Side-chain replacements in a nanobody designed against a YcfA-like protein

The starting design was a 123-residue nanobody (VHH), modelled against a YcfA-like protein from Chloroflexota with CDR3 lying along a helical face and CDR2 beside a neighbouring loop and strand.

Target sequence: MATHDKLIAKWRNNPRDVRFEEIDRVLLRVGFTKRQRGTSHAVYTKDAYRLTIPFRQPHILPVYVRQVLQVLDELQELRDEE

Starting nanobody: EVQLVESGGGLVKPGGSLRLSCAASGFTFSDYHMAWFRQAPGKEREFVSAISLPGGILYARSVKGRFTISRDNAKNSLYLQMNSLRAEDTAVYYCAAKSDDVLSIIEERYDYWGQGTLVTVSS

The predicted pose of the binder on its target:
Amino acid sequence: MATHDKLIAKWRNNPRDVRFEEIDRVLLRVGFTKRQRGTSHAVYTKDAYRLTIPFRQPHILPVYVRQVLQVLDELQELRDEE
Amino acid sequence: EVQLVESGGGLVKPGGSLRLSCAASGFTFSDYHMAWFRQAPGKEREFVSAISLPGGILYARSVKGRFTISRDNAKNSLYLQMNSLRAEDTAVYYCAAKSDDVLSIIEERYDYWGQGTLVTVSS
């Protein structure tokens, strides 16, 4: 239900058109902790998941968008047991 | 040649305990995420627990608090300590390994599998 469901749907439809700030916003809102060492990438962690997202302009590479989507889906599946 | 060999299965009464082991060979064990899955008769294989490269741990909700996953990289071994066992824990338990990128609860993302060890929980 989150306010970013529209962004996630956009990413699934077009993973080539995803900016780093969109990924950053969603991951932080879902509860990831961000760590950044240097300027080449950011590292996000939540539970046992770790996502390393290289900076790239204007868009991040689709392979990393797909990794983010997989992890978001798995986190939802783990929570739906409530 | 990659091999994963599970052991430690058997027959146990409800409330009992078992410790499963998985001996790994043919790959650099410390470079792999490891997981346990299980398959009860007539059901699809389901996720039990996983442990990542840096040591992060996930449990399926049905086993959390009763099962403990661990790994020993020096012995190339994965373990599952199962306590407070219930009839619904009866299944063949499989060890699985996945290299790189991210840990997963989805069986299709795992590259290598053992043949399984049977756990039967019965009165």
């Amino acid at each position: 239900m989150a306010t970013h469901d529209k962004l996630i749907a956009k990413w699934r439809n077009n993973p080539r058109d995803v900016r780093f700030e969109e990924i950053d916003r969603v991951l932080l809102r879902v509860g990831f902790t961000k760590r950044q060492r240097g300027t080449s990438h950011a590292v996000y962690t939540k539970d046992a998941y770790r996502l390393t997202i290289p900076f790239r302009q204007p868009h991040i590479l689709p392979v990393y968008v797909r990794q983010v989507l997989q992890v978001l889906d798995e986190l939802q599946e783990l929570r739906d047991e409530e | 040649e990659v091999q994963l060999v599970e052991s430690g299965g058997g027959l146990v009464k409800p409330g009992g305990s078992l410790r499963l082991s998985c001996a790994a060979s043919g790959f650099t064990f410390s470079d792999y995420h490891m997981a346990w899955f299980r398959q009860a008769p007539g059901k699809e294989r389901e996720f039990v627990s996983a442990i990542s490269l840096p040591g992060g741990i996930l449990y399926a909700r049905s086993v959390k608090g009763r099962f403990t996953i661990s790994r020993d990289n020096a012995k190339n071994s994965l373990y599952l300590q199962m306590n407070s066992l219930r009839a619904e824990d009866t299944a063949v338990y499989y060890c699985a390994a996945k290299s790189d990128d991210v840990l997963s609860i989805i069986e299709e993302r795992y590259d290598y599998w053992g043949q399984g060890t049977l756990v039967t929980v019965s009165s």

Numbering is sequential along each chain and follows no antibody scheme. In CDR3, S104 and I105 hydrogen-bonded to target E74, the latter through the backbone. I105 also lay against target E74, E77 and L78, I106 against E74 and L103 against A48, while R109 hydrogen-bonded to target Q70. In CDR2, L58 rested on target A48 and Y49. Framework R61 reached target E81 and E82, with a backbone hydrogen bond to E81. All structures and binding effects here are computed estimates that only experiments could confirm.

Variant 1. The nanobody replacements L58I and R109Q together sent computed binding far down. The variant could not be placed reliably on the target, so its contacts were unknown. Shortening R109 may have cost the hydrogen bond to target Q70, but the effects of the two replacements could not be separated. The start remained the working design.

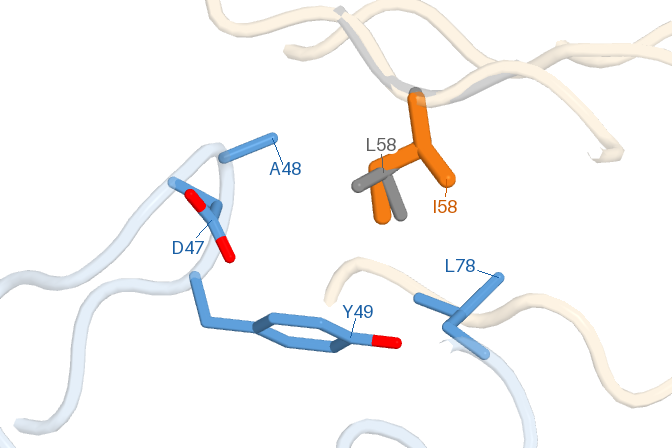
L58I laid onto the starting pose, with the old side chain gray, the new one orange and target D47, A48, Y49 and L78 blue. These views use one predicted model apiece and draw its polar contacts as dashes; the discussion ignores those that don't recur across predictions.

Variant 2. With I106R in CDR3, predicted affinity rose. Arginine kept isoleucine's contact with target E74 and added a salt bridge to E77, while nanobody D101 came against target Q67. A charged, polar side chain probably suited this acidic stretch of helix better than a hydrocarbon did. This variant became the working design.

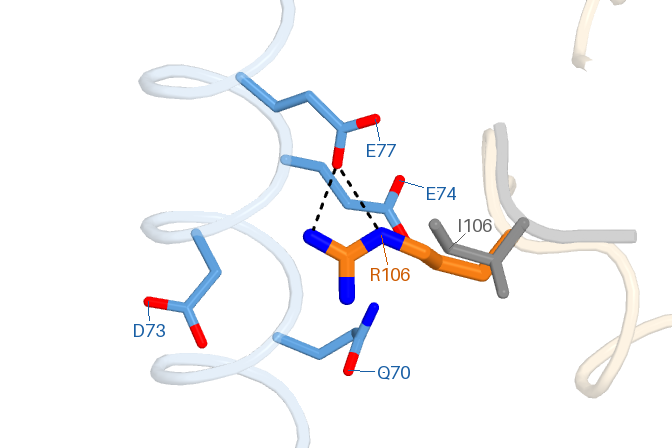
I106R beside target Q70, D73, E74 and E77.

Variant 3. L103Q left computed binding about the same. In the working design, leucine only grazed target A48, Y49 and E74, whereas glutamine settled against A48. Contacts appeared elsewhere, including nanobody F47 with target L78, and others lapsed, including the packing of R61 against target E81. Position 103 apparently did not require a hydrophobic side chain, but the replacement was not kept.

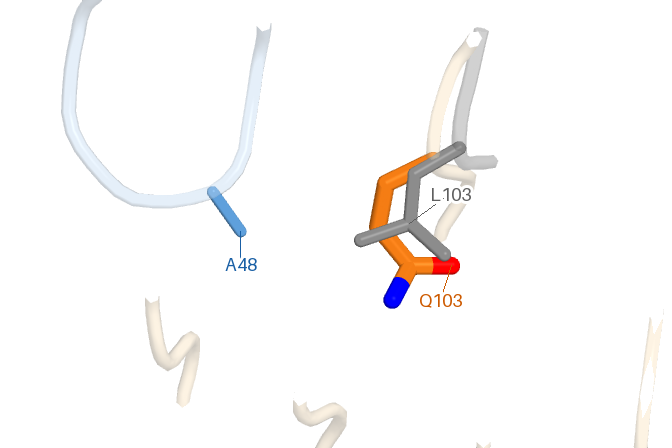
L103Q next to target A48.

Variant 4. Predicted affinity held roughly steady when L103F was combined with I105T. Phenylalanine rested on target A48 and Y49. Threonine gave up isoleucine's packing along the target helix but kept the backbone hydrogen bond to E74 and added another. Nanobody S52 and P54 also reached target A48 and R50, respectively. Gains may have offset losses, and neither replacement was carried forward.

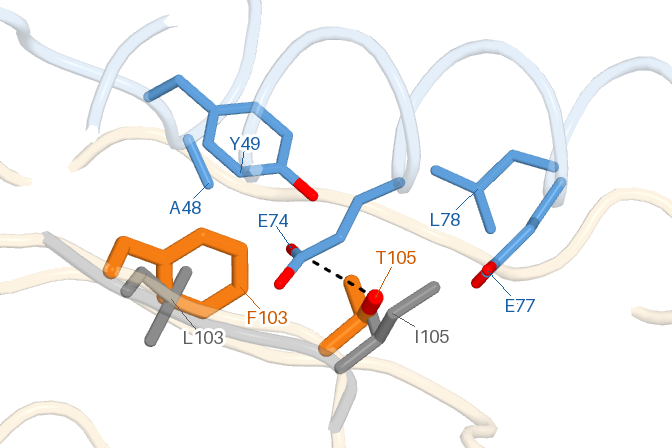
I105T and L103F with target A48, Y49, E74, E77 and L78.

Variant 5. Pairing D101N with I105M made predicted affinity fall. D101 had hydrogen-bonded to target Q67, whereas asparagine only brushed target R50. Methionine preserved the contacts of isoleucine. Either the lost bond or the greater flexibility of methionine could have contributed, and the working design was unchanged.

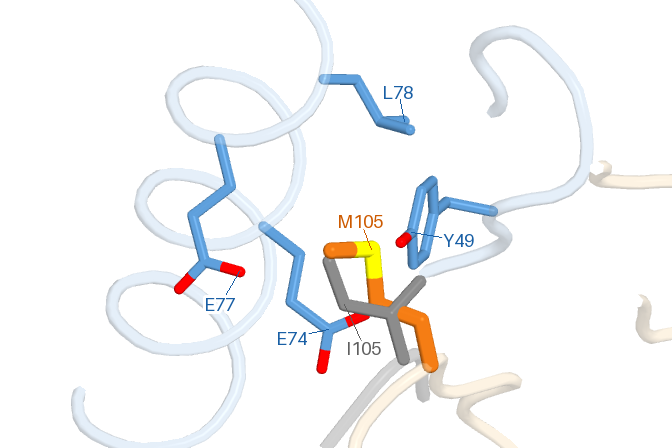
I105M among target Y49, E74, E77 and L78.

Variant 6. G56P, in CDR2, brought computed binding down. Proline pressed against target A48, which glycine had scarcely reached. Glycine permits backbone angles that the proline ring forbids, so a constraint on the loop may have outweighed the closer contact. Glycine was retained.

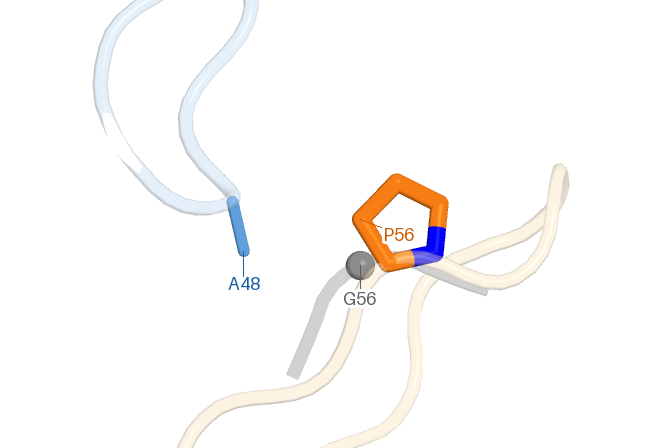
G56P beside target A48.

Variant 7. After Y59T and R106Y were introduced together, predicted affinity fell. Position 59 stayed at the fringe of target L78. At 106, tyrosine lay against target E74 and E77, with a hydrogen bond to E77 in place of the salt bridge. Nanobody R61 gained a salt bridge to target E82. These contacts did not clearly explain the decline, and the pair was dropped.

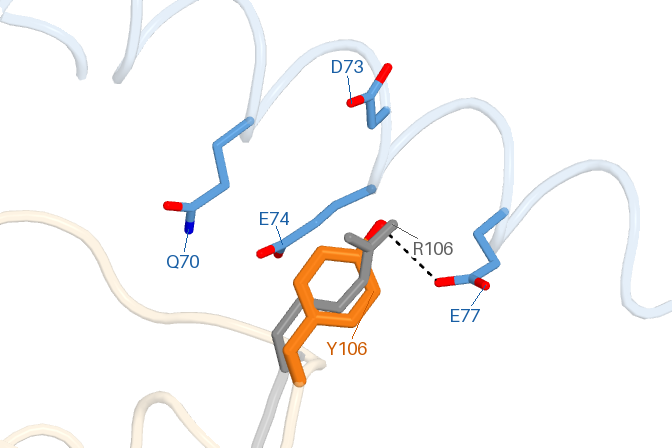
R106Y near target Q70, D73, E74 and E77.

Variant 8. R106S made no appreciable difference to computed binding. Serine lost the salt bridge to target E77 and hydrogen-bonded to E74 instead, while nanobody L103 gained a backbone hydrogen bond to target Q70. Read alongside variant 2, this suggested that a polar interaction with the glutamates mattered more than positive charge itself. The working design kept arginine.

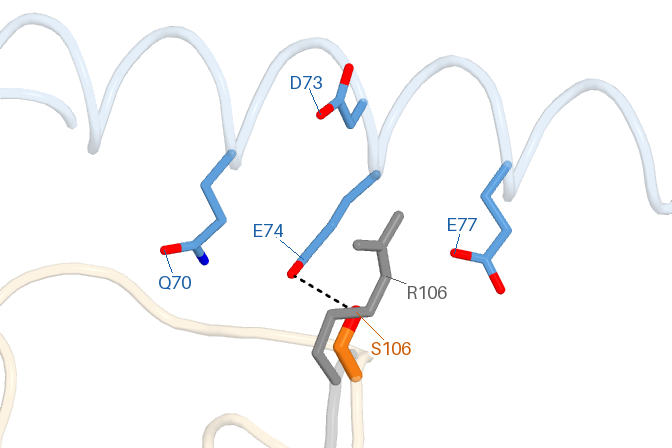
R106S with target Q70, D73, E74 and E77.

Variant 9. H33R in CDR1, together with I105T, caused a large fall in predicted affinity. H33 had made no consistent contact with the target, and no dependable arrangement of the new complex emerged. Because threonine at 105 had been tolerated in variant 4, the cause could have been H33R, the absence of compensation from L103F, or both. Neither replacement was kept.

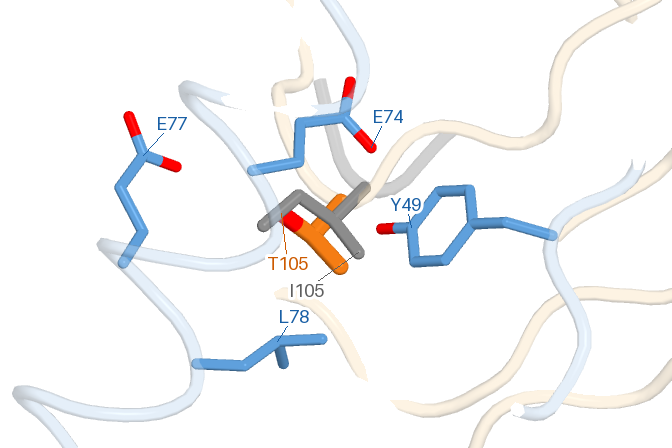
I105T with target Y49, E74, E77 and L78.

Variant 10. Combining L58I with I105H took computed binding down. Isoleucine at 58 retained target A48 and Y49 and also reached L78. Histidine at 105 kept the existing helix contacts and added a hydrogen bond to target E77, although nanobody D101 left target Q67. The contacts alone did not account for the result, and the variant was set aside.

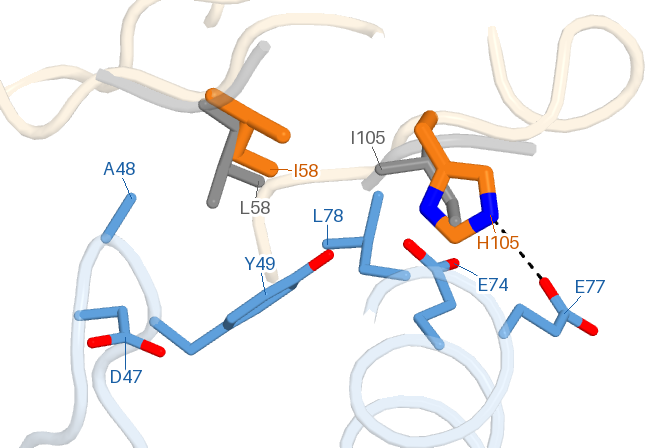
I105H and L58I among target A48, Y49, E74, E77 and L78.

Variant 11. With L58A and R106N, predicted affinity fell steeply. Alanine lost target Y49 and hardly reached A48, asparagine traded the salt bridge to target E77 for a hydrogen bond to E74, and the nanobody moved on the target. Serine had made a similar trade without penalty in variant 8, so the loss of hydrophobic bulk at 58 was the likelier cause. Both replacements were discarded.

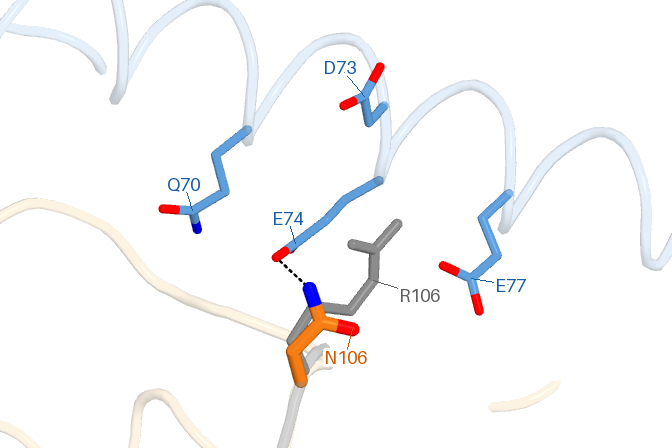
R106N beside target Q70, D73, E74 and E77.

Variant 12. G56Y sent computed binding down. Where glycine had only skimmed target A48, tyrosine lay against both D47 and A48, and nanobody V102 and L103 gained contacts nearby. As with proline, extra contact brought no benefit, which suggested that the loop depended on the small size or backbone freedom of glycine. G56 stayed.

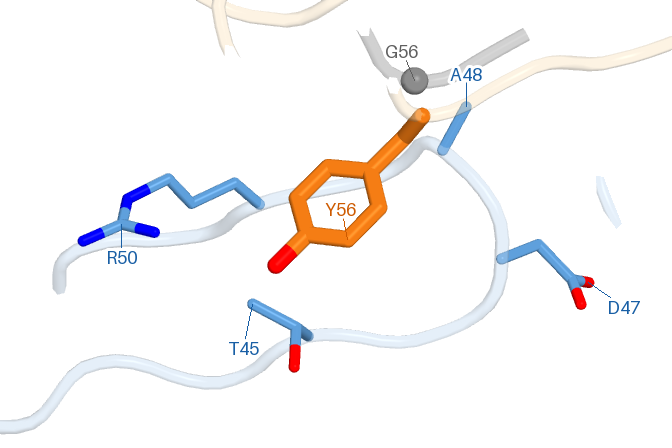
G56Y near target T45, D47, A48 and R50.

Variant 13. When G56A accompanied I105T, predicted affinity fell sharply. The modelled placement was too uncertain for contacts to be read. The result fitted a preference for glycine at 56, although removing isoleucine from the target helix could also have contributed. The working design stood.

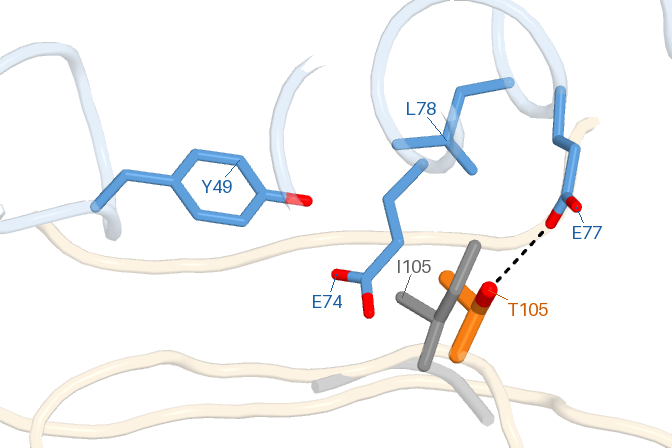
I105T alongside target Y49, E74, E77 and L78.

Variant 14. The single CDR3 replacement V102W drove computed binding far down. Valine had rested on target V71, while tryptophan spread across Y49, Q67, Q70 and V71. The large ring may have fitted poorly between the target's strand and helix, since touching more residues need not mean complementing them. Valine was retained.

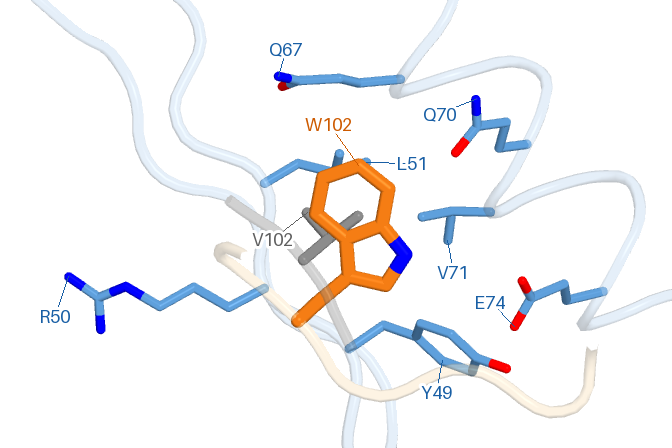
V102W among target Y49, R50, L51, Q67, Q70, V71 and E74.

Variant 15. D101R with I105T produced a steep fall in predicted affinity. Arginine lost aspartate's hydrogen bond to target Q67 and sat at the edge of target R50, where like charges may have repelled. Threonine again exchanged packing along the helix for an added hydrogen bond to target E74, this time with no gains elsewhere. Either replacement could have contributed, and neither was kept.

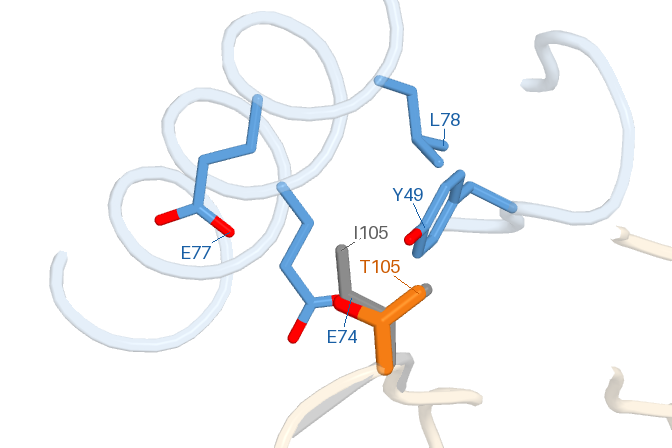
I105T near target Y49, E74, E77 and L78.

Variant 16. On introducing L103V and S104G, computed binding went down. Valine sat more closely against target A48 and Y49 than leucine had, but glycine lacked the hydroxyl with which serine had bonded to target E74. Since position 103 had accepted other side chains, losing the serine was the more plausible cause. The pair was not carried forward.

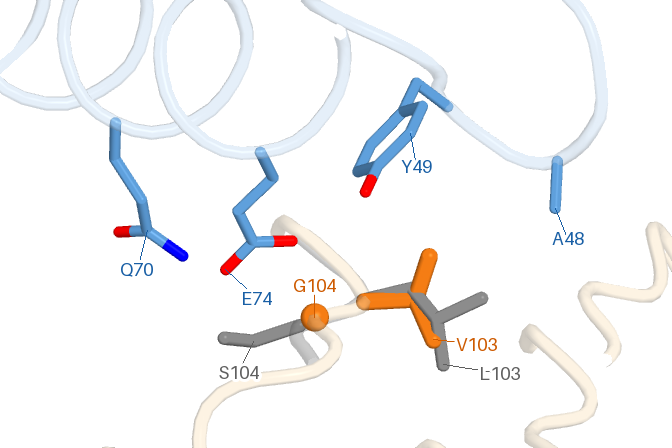
L103V and S104G with target A48, Y49, Q70 and E74.

Variant 17. With L58I and D100G, predicted affinity rose. As in variant 10, isoleucine added target L78 to the contacts with A48 and Y49. Position 100 had no lasting target contact before or after, but glycine may have relaxed CDR3 or helped by removing a negative charge facing an acidic site. Neither replacement was tested alone. Nanobody D101 no longer lay against target Q67, so that contact appeared dispensable. Both replacements entered the working design.

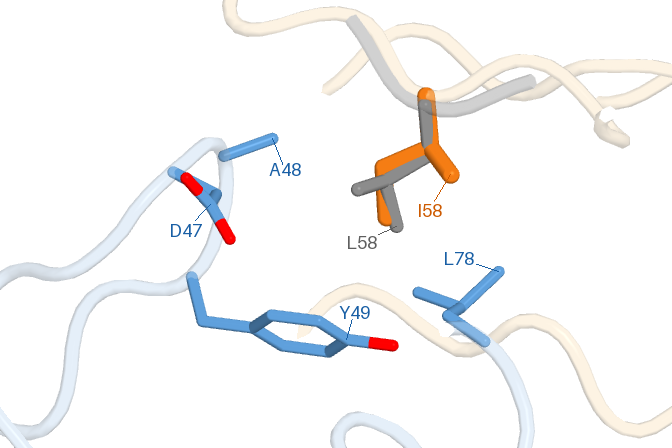
L58I beside target D47, A48, Y49 and L78.

Variant 18. P54V and R106H together took computed binding up. Neither proline nor valine at 54 engaged the target consistently. Histidine lay against target E74 and E77, replacing the salt bridge with a hydrogen bond to E77. Nanobody L103 gained a backbone hydrogen bond to target Q70, while I105 lost contact with E77. Tyrosine had made similar contacts at 106 in variant 7, so those alone did not explain the gain, and P54V may have contributed. This variant became the working design.

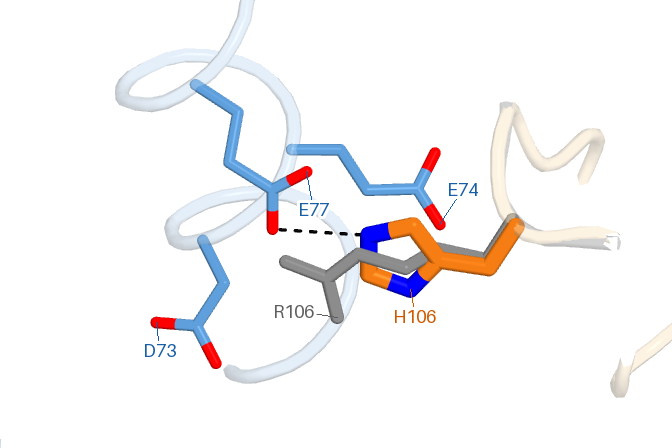
R106H next to target D73, E74 and E77.

Variant 19. G56N made predicted affinity fall a long way. Asparagine sat closer to target A48 than glycine had, but CDR3 loosened: V102 left target Q67, L103 lost its hydrogen bond to Q70, and H106 no longer rested against E77. A disturbance in CDR2 may therefore have spread across the interface. The replacement was rejected.

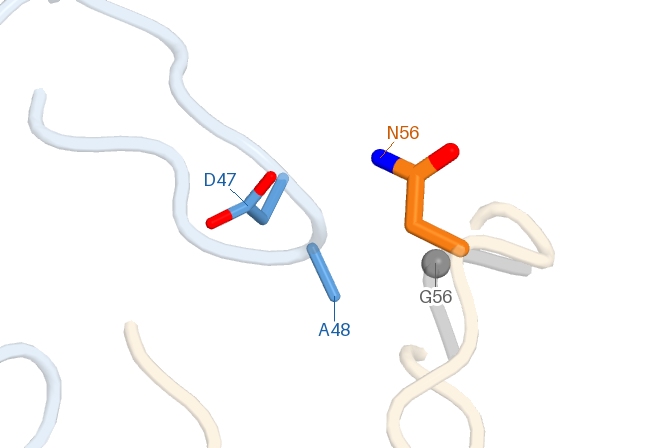
G56N beside target D47 and A48.

The best design overall was variant 18, which differed from the start by P54V, L58I, D100G and I106H. Its predicted affinity was far higher than that of the starting design, and its interface was modelled with confidence.

Final nanobody: EVQLVESGGGLVKPGGSLRLSCAASGFTFSDYHMAWFRQAPGKEREFVSAISLVGGIIYARSVKGRFTISRDNAKNSLYLQMNSLRAEDTAVYYCAAKSGDVLSIHEERYDYWGQGTLVTVSS

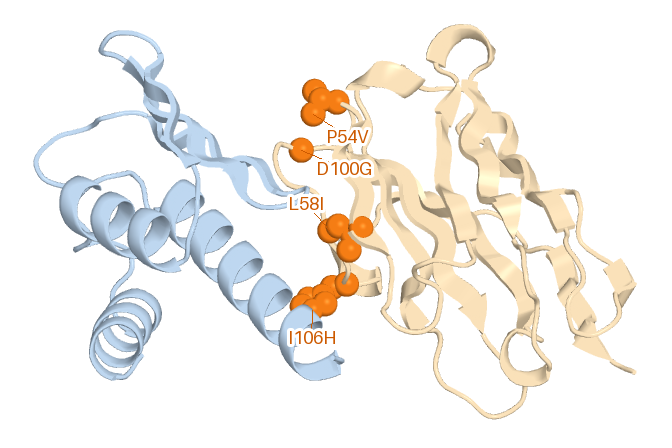
The final complex, with the target pale blue, the nanobody pale orange and the side chains that differ from the start as orange spheres.

For this target, the predictions favored a binder that met the acidic helix with both hydrogen bonds and hydrophobic packing. Nanobody S104 and the backbone of I105 bonded to target E74, while the isoleucine side chain covered L78. Position 106 suited a polar residue able to bond to target E74 or E77, with histidine in the best combination. R109 and the backbone of L103 held target Q70, and R61 met E81 and E82. Position 58 appeared to need a branched hydrophobic side chain over target A48 and Y49, with isoleucine also reaching L78. V54 and G100 belonged to favorable pairs, though their individual effects were unresolved.

The predictions argued most directly against replacing G56 or putting a large ring at 102. Paired replacements also cautioned against shrinking position 58, removing the hydroxyl at 104, shortening R109, or placing arginine at 33 or 101, and no variant that replaced I105 raised computed binding. Added contact alone was a poor guide to predicted affinity.